Nanobody substitutions against a bacterial YdhG-like domain-containing protein

Target sequence: MTDTPKLLSGGNPQIPKGEGDGPVQAYIAAMPGWKRDVGRRLDRLIVETVPDVFKAVKWNQPFYGSPDHVWFTSFRCFTRYVQVTFFDGVDLDPVPPKASKHPRVRYFEIREDDDLDEDLMRSWIDQASRLPGEKI

Starting nanobody, numbered sequentially like the target: QVQLVESGGGLVQAGGSLRLSCAASGSIFDLYAMGWYRQAPGKQRELVATIAGSGYKRYADSVKGRFTISRDNAKNTVYLQMNSLKPEDTAVYYCRHVLREDGLQVDYWGQGTQVTVSS

Here is the predicted structure of the unmutated complex.
Amino acid sequence: MTDTPKLLSGGNPQIPKGEGDGPVQAYIAAMPGWKRDVGRRLDRLIVETVPDVFKAVKWNQPFYGSPDHVWFTSFRCFTRYVQVTFFDGVDLDPVPPKASKHPRVRYFEIREDDDLDEDLMRSWIDQASRLPGEKI
Amino acid sequence: QVQLVESGGGLVQAGGSLRLSCAASGSIFDLYAMGWYRQAPGKQRELVATIAGSGYKRYADSVKGRFTISRDNAKNTVYLQMNSLKPEDTAVYYCRHVLREDGLQVDYWGQGTQVTVSS
């Protein structure tokens, strides 16, 4: 109870891999500073949009998808932003702005002073949840 | 604790309409979403429609354009207007609420209401 999760590079919480809401809430609770509220907002938008969503923590980040470990989105902390990953990002309308080395993946970066466009984020979540996703 | 009671089911001919209601009793805080699910005999329960606390609506492809979900926050009631009903819509329809209660994500389900669509 007194142990605080270790923060890795970029202030990213180290949370043991695990399935379900519990590990995801542990990750969000450990997010530093302003990022914790971003994590809470992202989780809420995802569950509001896809109430059947399956959650897990893998590679020290929350993953959202299905129980057979096919994922449509995840997020993690970096030093100056929270990064949202869309595994079929190239098929979203509009396409999220940041490219990845993986040709289908797109990123969206949420920074401390951003006004998060929740309607856009919700639209991306809804679209992404209907796409094939990525088995990891 | 929340209890959900569905009503409005029944027997209707193909092409007809029904309106389902789901009344919630109890105090509801930190609500994520409300929704309708259905289960036909021998099949898995499937999503029909959801409405988020924000008002955002989502529909299964099989009902899109025919069914409309709506809510009345003052009455703690969610509705499903079902038009152009088909025999394949025959199922028990369940209401669901997803919320956060004492730090935990929890689901509440109604007991279900039968919808039967005759050809």

All structures and binding outcomes here are computed predictions, with no laboratory measurements behind them.

1. Would swapping the parent sequence for the Y56F, R58L, R96Y variant improve predicted binding? Binder Y56 hydrogen-bonds to target D126, while binder R58 and R96 form salt bridges with target D126 and D52, respectively. No, it is a large setback, with no reliable binding pose. Losing the hydroxyl and both positive charges probably leaves those target aspartates without partners.

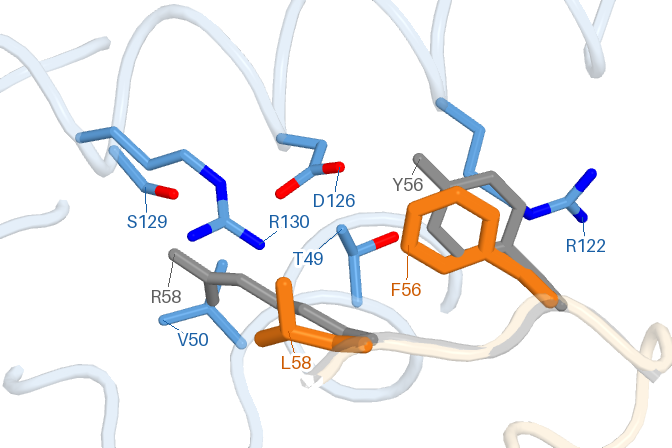
R58L and Y56F overlaid on the parent pose near target D126 and R130, with old side chains gray, new ones orange and target residues blue. Throughout, dashed lines are the polar contacts of just the one model drawn; some don't hold up in repeat predictions, and the text doesn't count them.

2. Should A52S, V98L and V106P be avoided? Binder A52 rests against target E48, binder V98 grazes target V47 and P51, and binder V106 makes no lasting contact. As a set, yes: predicted binding drops sharply and placement becomes uncertain. The contacts offer little explanation, though proline might distort CDR3.

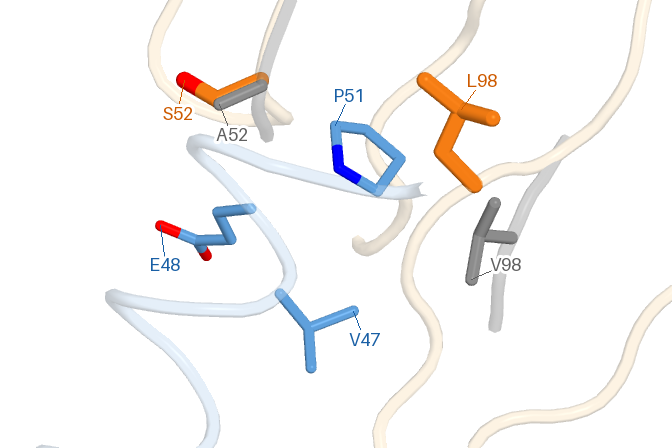
A52S and V98L overlaid on the parent pose near target V47, E48 and P51.

3. Would D30N, S54I and R100K compromise the binder's hold? Binder D30 brushes target R44, binder S54 brushes target E48 and R122, and binder R100 forms salt bridges with target D21 and D43. Yes, the modelled hold is far weaker, with no settled pose. Lysine keeps the charge but may not span both aspartates as arginine's broad tip does; the other substitutions could also contribute.

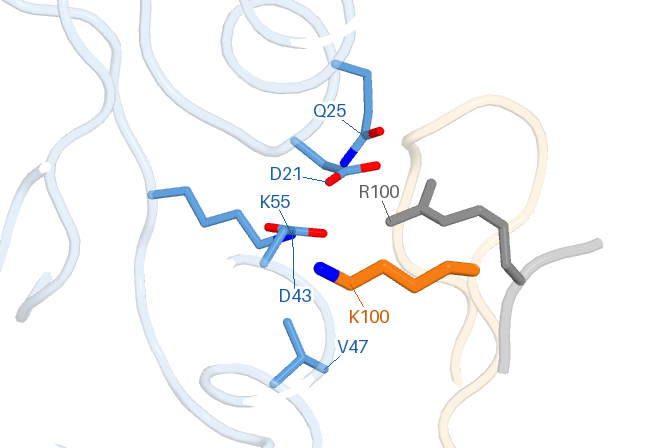
R100K overlaid on the parent pose near target D21, Q25 and D43.

4. Is there any binding benefit from M34A, Q105E and V106P? Binder Q105 lies against target D21 and V47 and hydrogen-bonds to target K55; binder M34 and V106 have no stable contacts. None: the set is a major predicted liability and cannot be placed reliably. Glutamate could pair with K55, but may be repelled by D21.

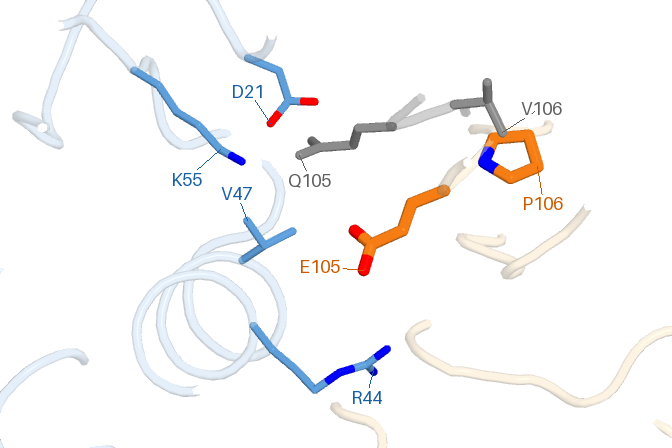
Q105E and V106P overlaid on the parent pose near target D21, V47 and K55.

5. Would adopting L31G, S54P and Y56N improve on the parent sequence? Binder L31 hydrogen-bonds through its backbone to target R44, binder S54 skims the interface, and binder Y56 meets target R122 and D126. No, predicted binding falls steeply, leaving no trustworthy pose. Asparagine probably lacks tyrosine's reach, while glycine and proline may reshape their loops.

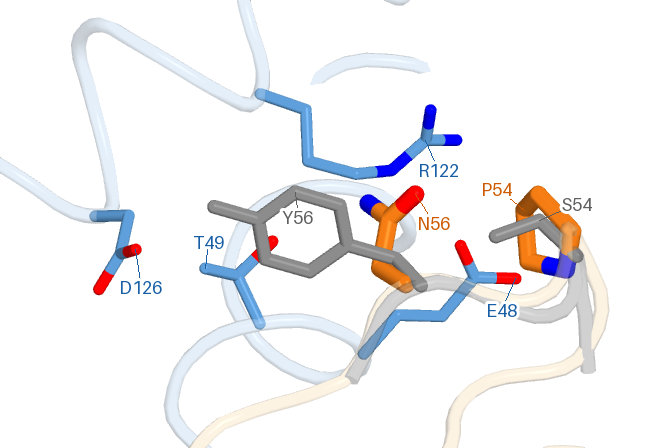
Y56N and S54P overlaid on the parent pose near target E48, R122 and D126.

6. Should A33L, Y56F and R58Y be avoided? Binder A33 sits against target P51. Binder Y56 and R58 both engage target D126, and R58 also hydrogen-bonds to target S129 and the T49 backbone. Yes, together they greatly reduce predicted binding, and the pose is unresolved. Aromatic rings probably cannot replace this polar network, and leucine may crowd P51.

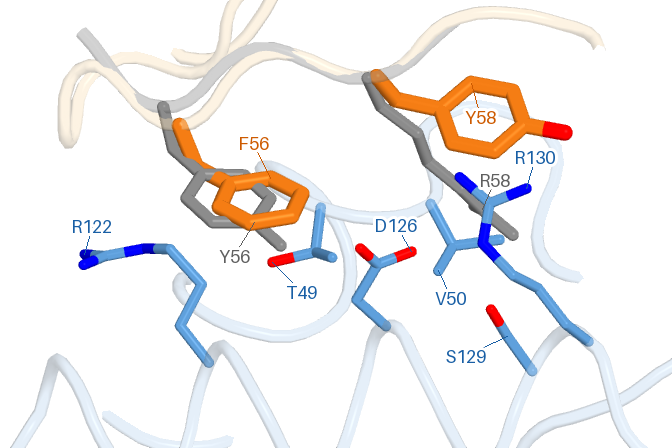
R58Y and Y56F overlaid on the parent pose near target T49, D126 and S129.

7. Would D30I, L31Y and R96I compromise the hold? Binder D30 and L31 border target R44, while binder R96 pairs with target D52 and hydrogen-bonds to the target's P51 backbone. Yes, severely, in a prediction that finds no convincing pose. Isoleucine can supply neither of R96's polar interactions, a plausible part of the loss.

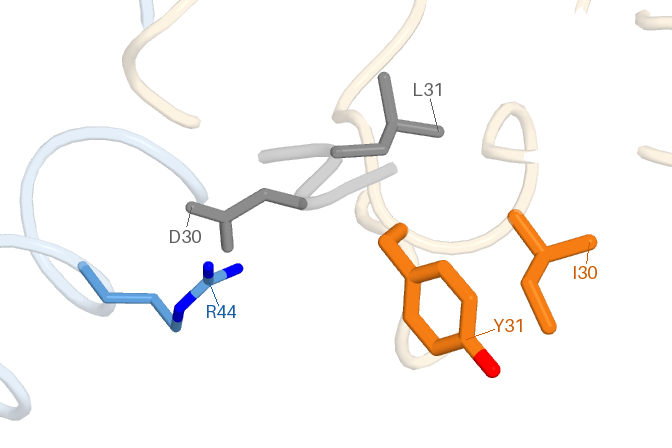
L31Y and D30I overlaid on the parent pose near target R44.

8. Do A52L, S54G and Y59P bring any binding benefit? Binder A52 meets target E48, binder S54 lightly touches target E48 and R122, and binder Y59 grazes target R130. None: they are a serious predicted liability, with no dependable placement. Leucine may be too bulky beside E48, and proline may disturb the backbone next to binder R58.

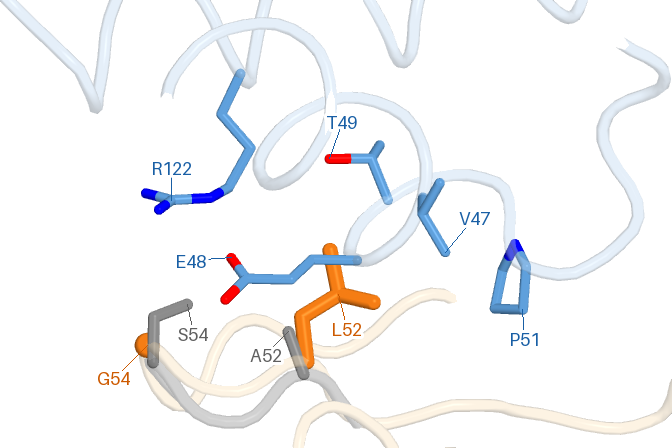
A52L and S54G overlaid on the parent pose near target E48, P51 and R122.

9. Would trading the parent sequence for the A33P, Y56F, Y59A variant be an improvement? Binder A33 contacts target P51, binder Y56 lies along target R122 and bonds to D126, and binder Y59 is peripheral. No, it is a large predicted setback without a clear pose. Y56F recurs among the losses, suggesting that the hydroxyl matters, although it is never changed alone.

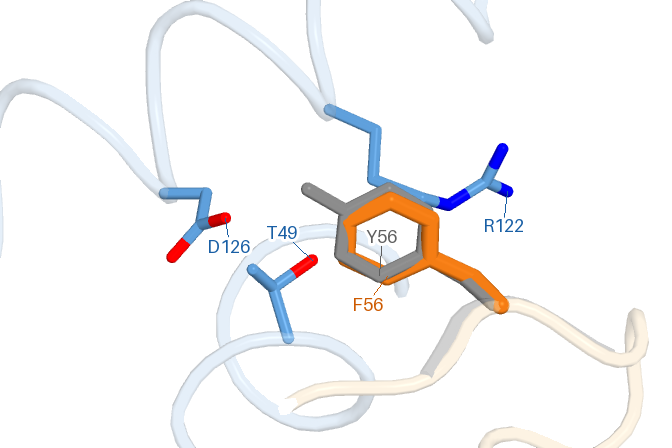
Y56F overlaid on the parent pose near target T49, R122 and D126.

10. Should F29S, M34V and Y59E be avoided? Binder F29 and M34 make no lasting target contact, and binder Y59 only brushes target R130. No, they boost predicted binding, and this variant becomes the parent sequence. Binder S29 and V34 remain out of contact, and E59 still only brushes R130. A negative charge near that arginine might help, but the contacts do not explain the gain.

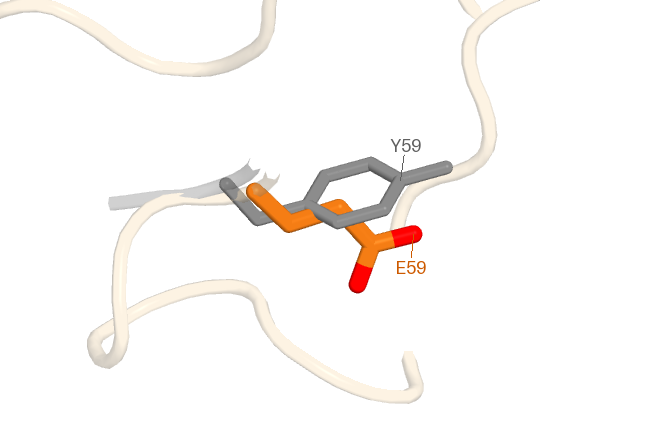
Y59E, with no target residue close enough to draw.

11. Would S54I, R58G and R100Y compromise the hold? Binder S54 is marginal, whereas binder R58 forms a salt bridge with target D126, and binder R100 does so with target D21 and D43. Yes, the predicted hold weakens drastically and the pose is uncertain. Removing positive charge from both acidic sites is the likeliest cause.

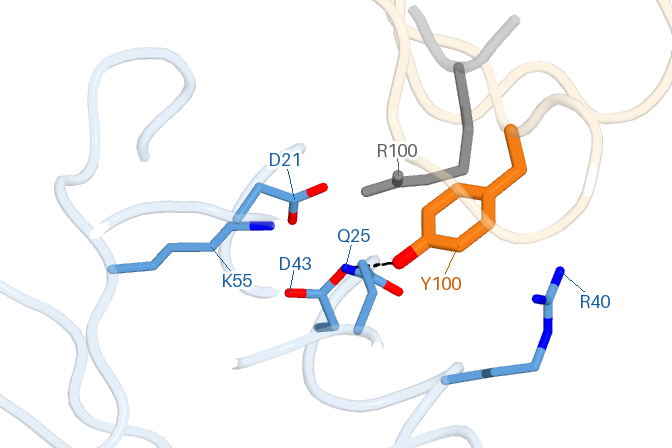
R100Y near target D21, Q25, D43 and K55.

12. Is there any binding benefit from D102S, G103P and D107S? In the binder's CDR3, D102 and D107 have no steady contacts, and G103 skims target D21. Yes, a predicted benefit, and all three pass into the parent sequence. Their own contacts are unchanged, but binder Y32 now also rests against target E48. Proline may stiffen the loop, and shedding negative charge may ease its approach to the target's aspartates; neither effect is isolated.

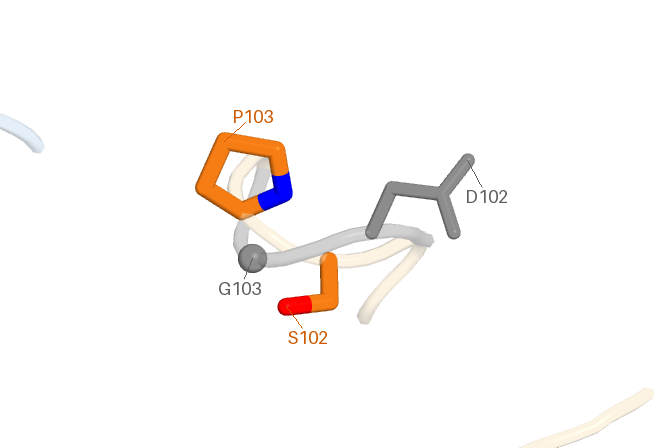
G103P and D102S, with no target residue within drawing range.

13. Would switching to the Y32Q, A33H, Y56K variant improve binding? Binder Y32 covers target R44, V47 and E48, binder A33 meets target E48 and P51, and binder Y56 contacts target R122 and D126. No, it is a major predicted setback, with no credible pose. Losing both tyrosine rings probably costs packing, and histidine may not fit where alanine does.

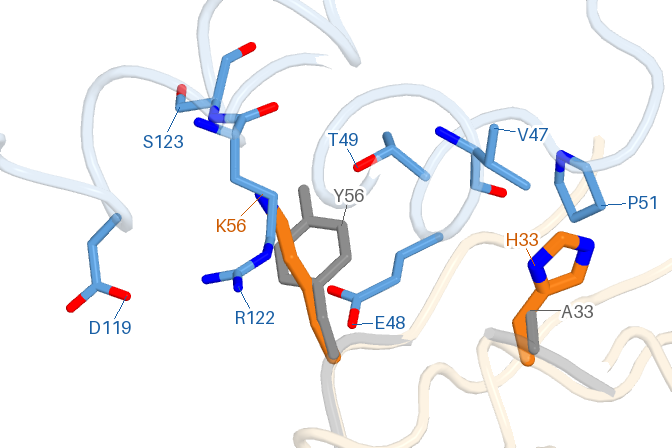
Y56K and A33H overlaid on the parent pose near target E48, P51 and R122.

14. Should D30P, L31F and P103S be avoided? In the current parent sequence, binder D30 forms a salt bridge with target R44, which binder L31 only grazes; binder P103 skims target D21. Yes, predicted binding drops, though a pose survives. Binder P30 and F31 lose touch with R44, S103 still skims D21, and binder S54 gains a hydrogen bond to target R122. That bond apparently cannot offset the lost salt bridge and any added loop flexibility.

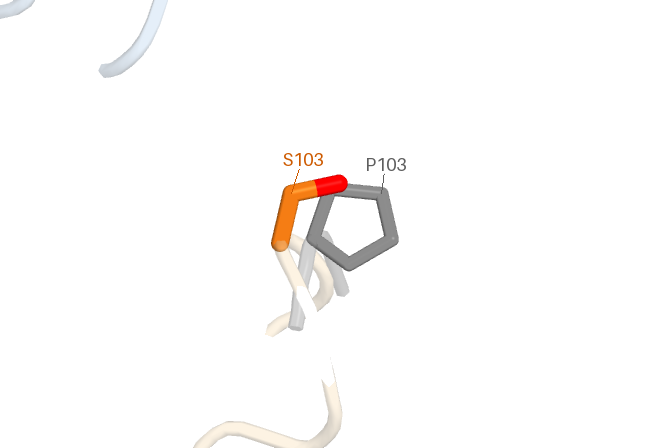
P103S, with no target residue near enough to show.

15. Would S54K, R58A and R96L compromise the hold? Binder S54 brushes target E48 and R122, while binder R58 and R96 pair with target D126 and D52, respectively. Yes, the computed hold is far weaker, with no reliable placement. Alanine and leucine cannot form salt bridges, which plausibly explains the loss, and a lysine added nearby does not rescue it.

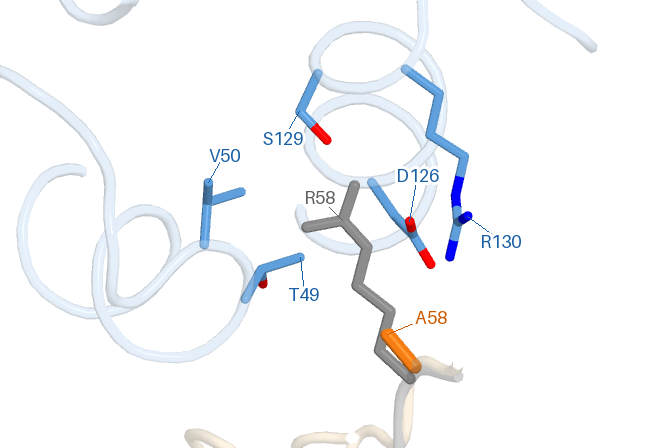
R58A overlaid on the parent pose near target T49, D126, S129 and R130.

16. Do Y32M, A52R and R100S offer any binding benefit? Binder Y32 lies across target R44, V47 and E48, binder A52 abuts target E48, and binder R100 bridges target D21 and D43. None: they are a severe predicted liability, and the pose is unsettled. Arginine could complement E48 but may lack room, while serine gives up R100's charge and reach.

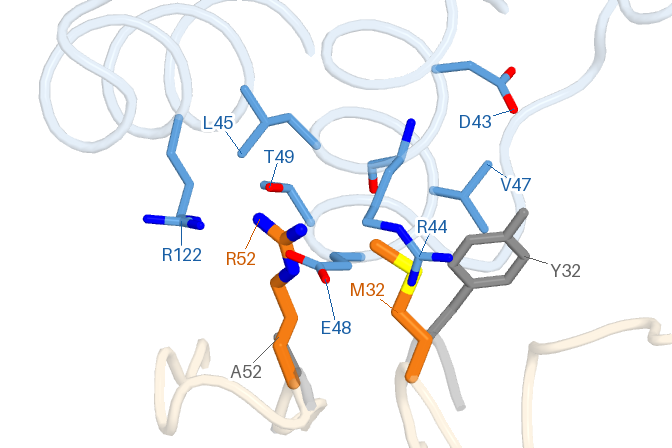
A52R and Y32M overlaid on the parent pose near target R44, V47 and E48.

17. Would replacing the parent sequence with the T50I, S54G, Y56K variant improve binding? Binder T50 sits against target P51, binder S54 lies at the margin, and binder Y56 engages target R122 and D126. No, predicted binding is much poorer, with no firm pose. Lysine may be repelled by R122, and isoleucine may crowd P51.

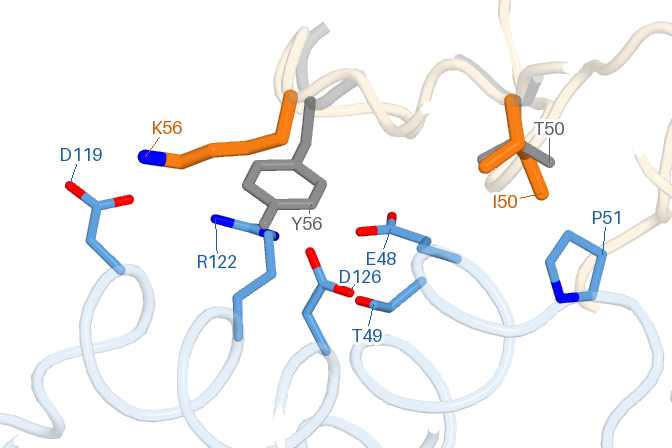
Y56K and T50I overlaid on the parent pose near target P51, R122 and D126.

The best design is variant 12, which carries F29S, M34V, Y59E, D102S, G103P and D107S. It is predicted to bind far better than the starting nanobody, with a confidently modelled interface.

Final sequence: QVQLVESGGGLVQAGGSLRLSCAASGSISDLYAVGWYRQAPGKQRELVATIAGSGYKREADSVKGRFTISRDNAKNTVYLQMNSLKPEDTAVYYCRHVLRESPLQVSYWGQGTQVTVSS

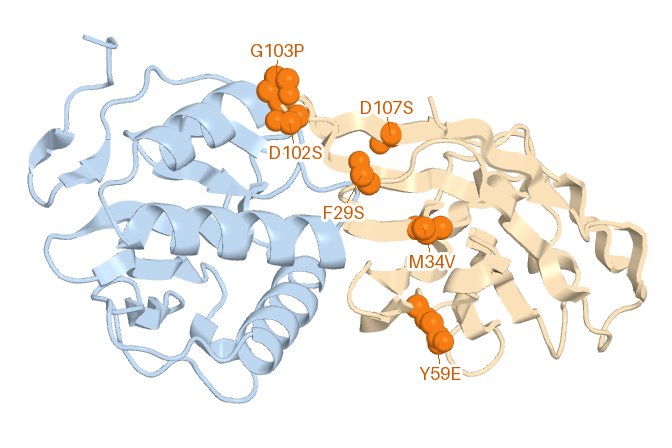
The final complex, with the target pale blue, the binder pale orange and side chains that differ from the start as orange spheres.

Against this target, the predictions favor arginines facing its aspartates: binder R58 at target D126, R96 at target D52, and R100 at target D21 and D43. Acidic binder residues answer its arginines, D30 at target R44 and D61 at target R130. Binder Y32 supplies a ring for the helix bearing R44, V47 and E48, and binder Y56 combines packing on target R122 with a hydrogen bond to D126. Neutral polar binder side chains complete the interface, Y37 at target D52 and Q105 at target K55.

The predictions also favor keeping binder A33, T50 and A52 compact around target E48 and P51. They argue against adding bulk there, replacing the interface arginines, or removing Y56's hydroxyl. Because substitutions come in groups, these individual preferences are inferences. The predicted gains come from changing positions with little or no target contact while leaving the main interactions intact.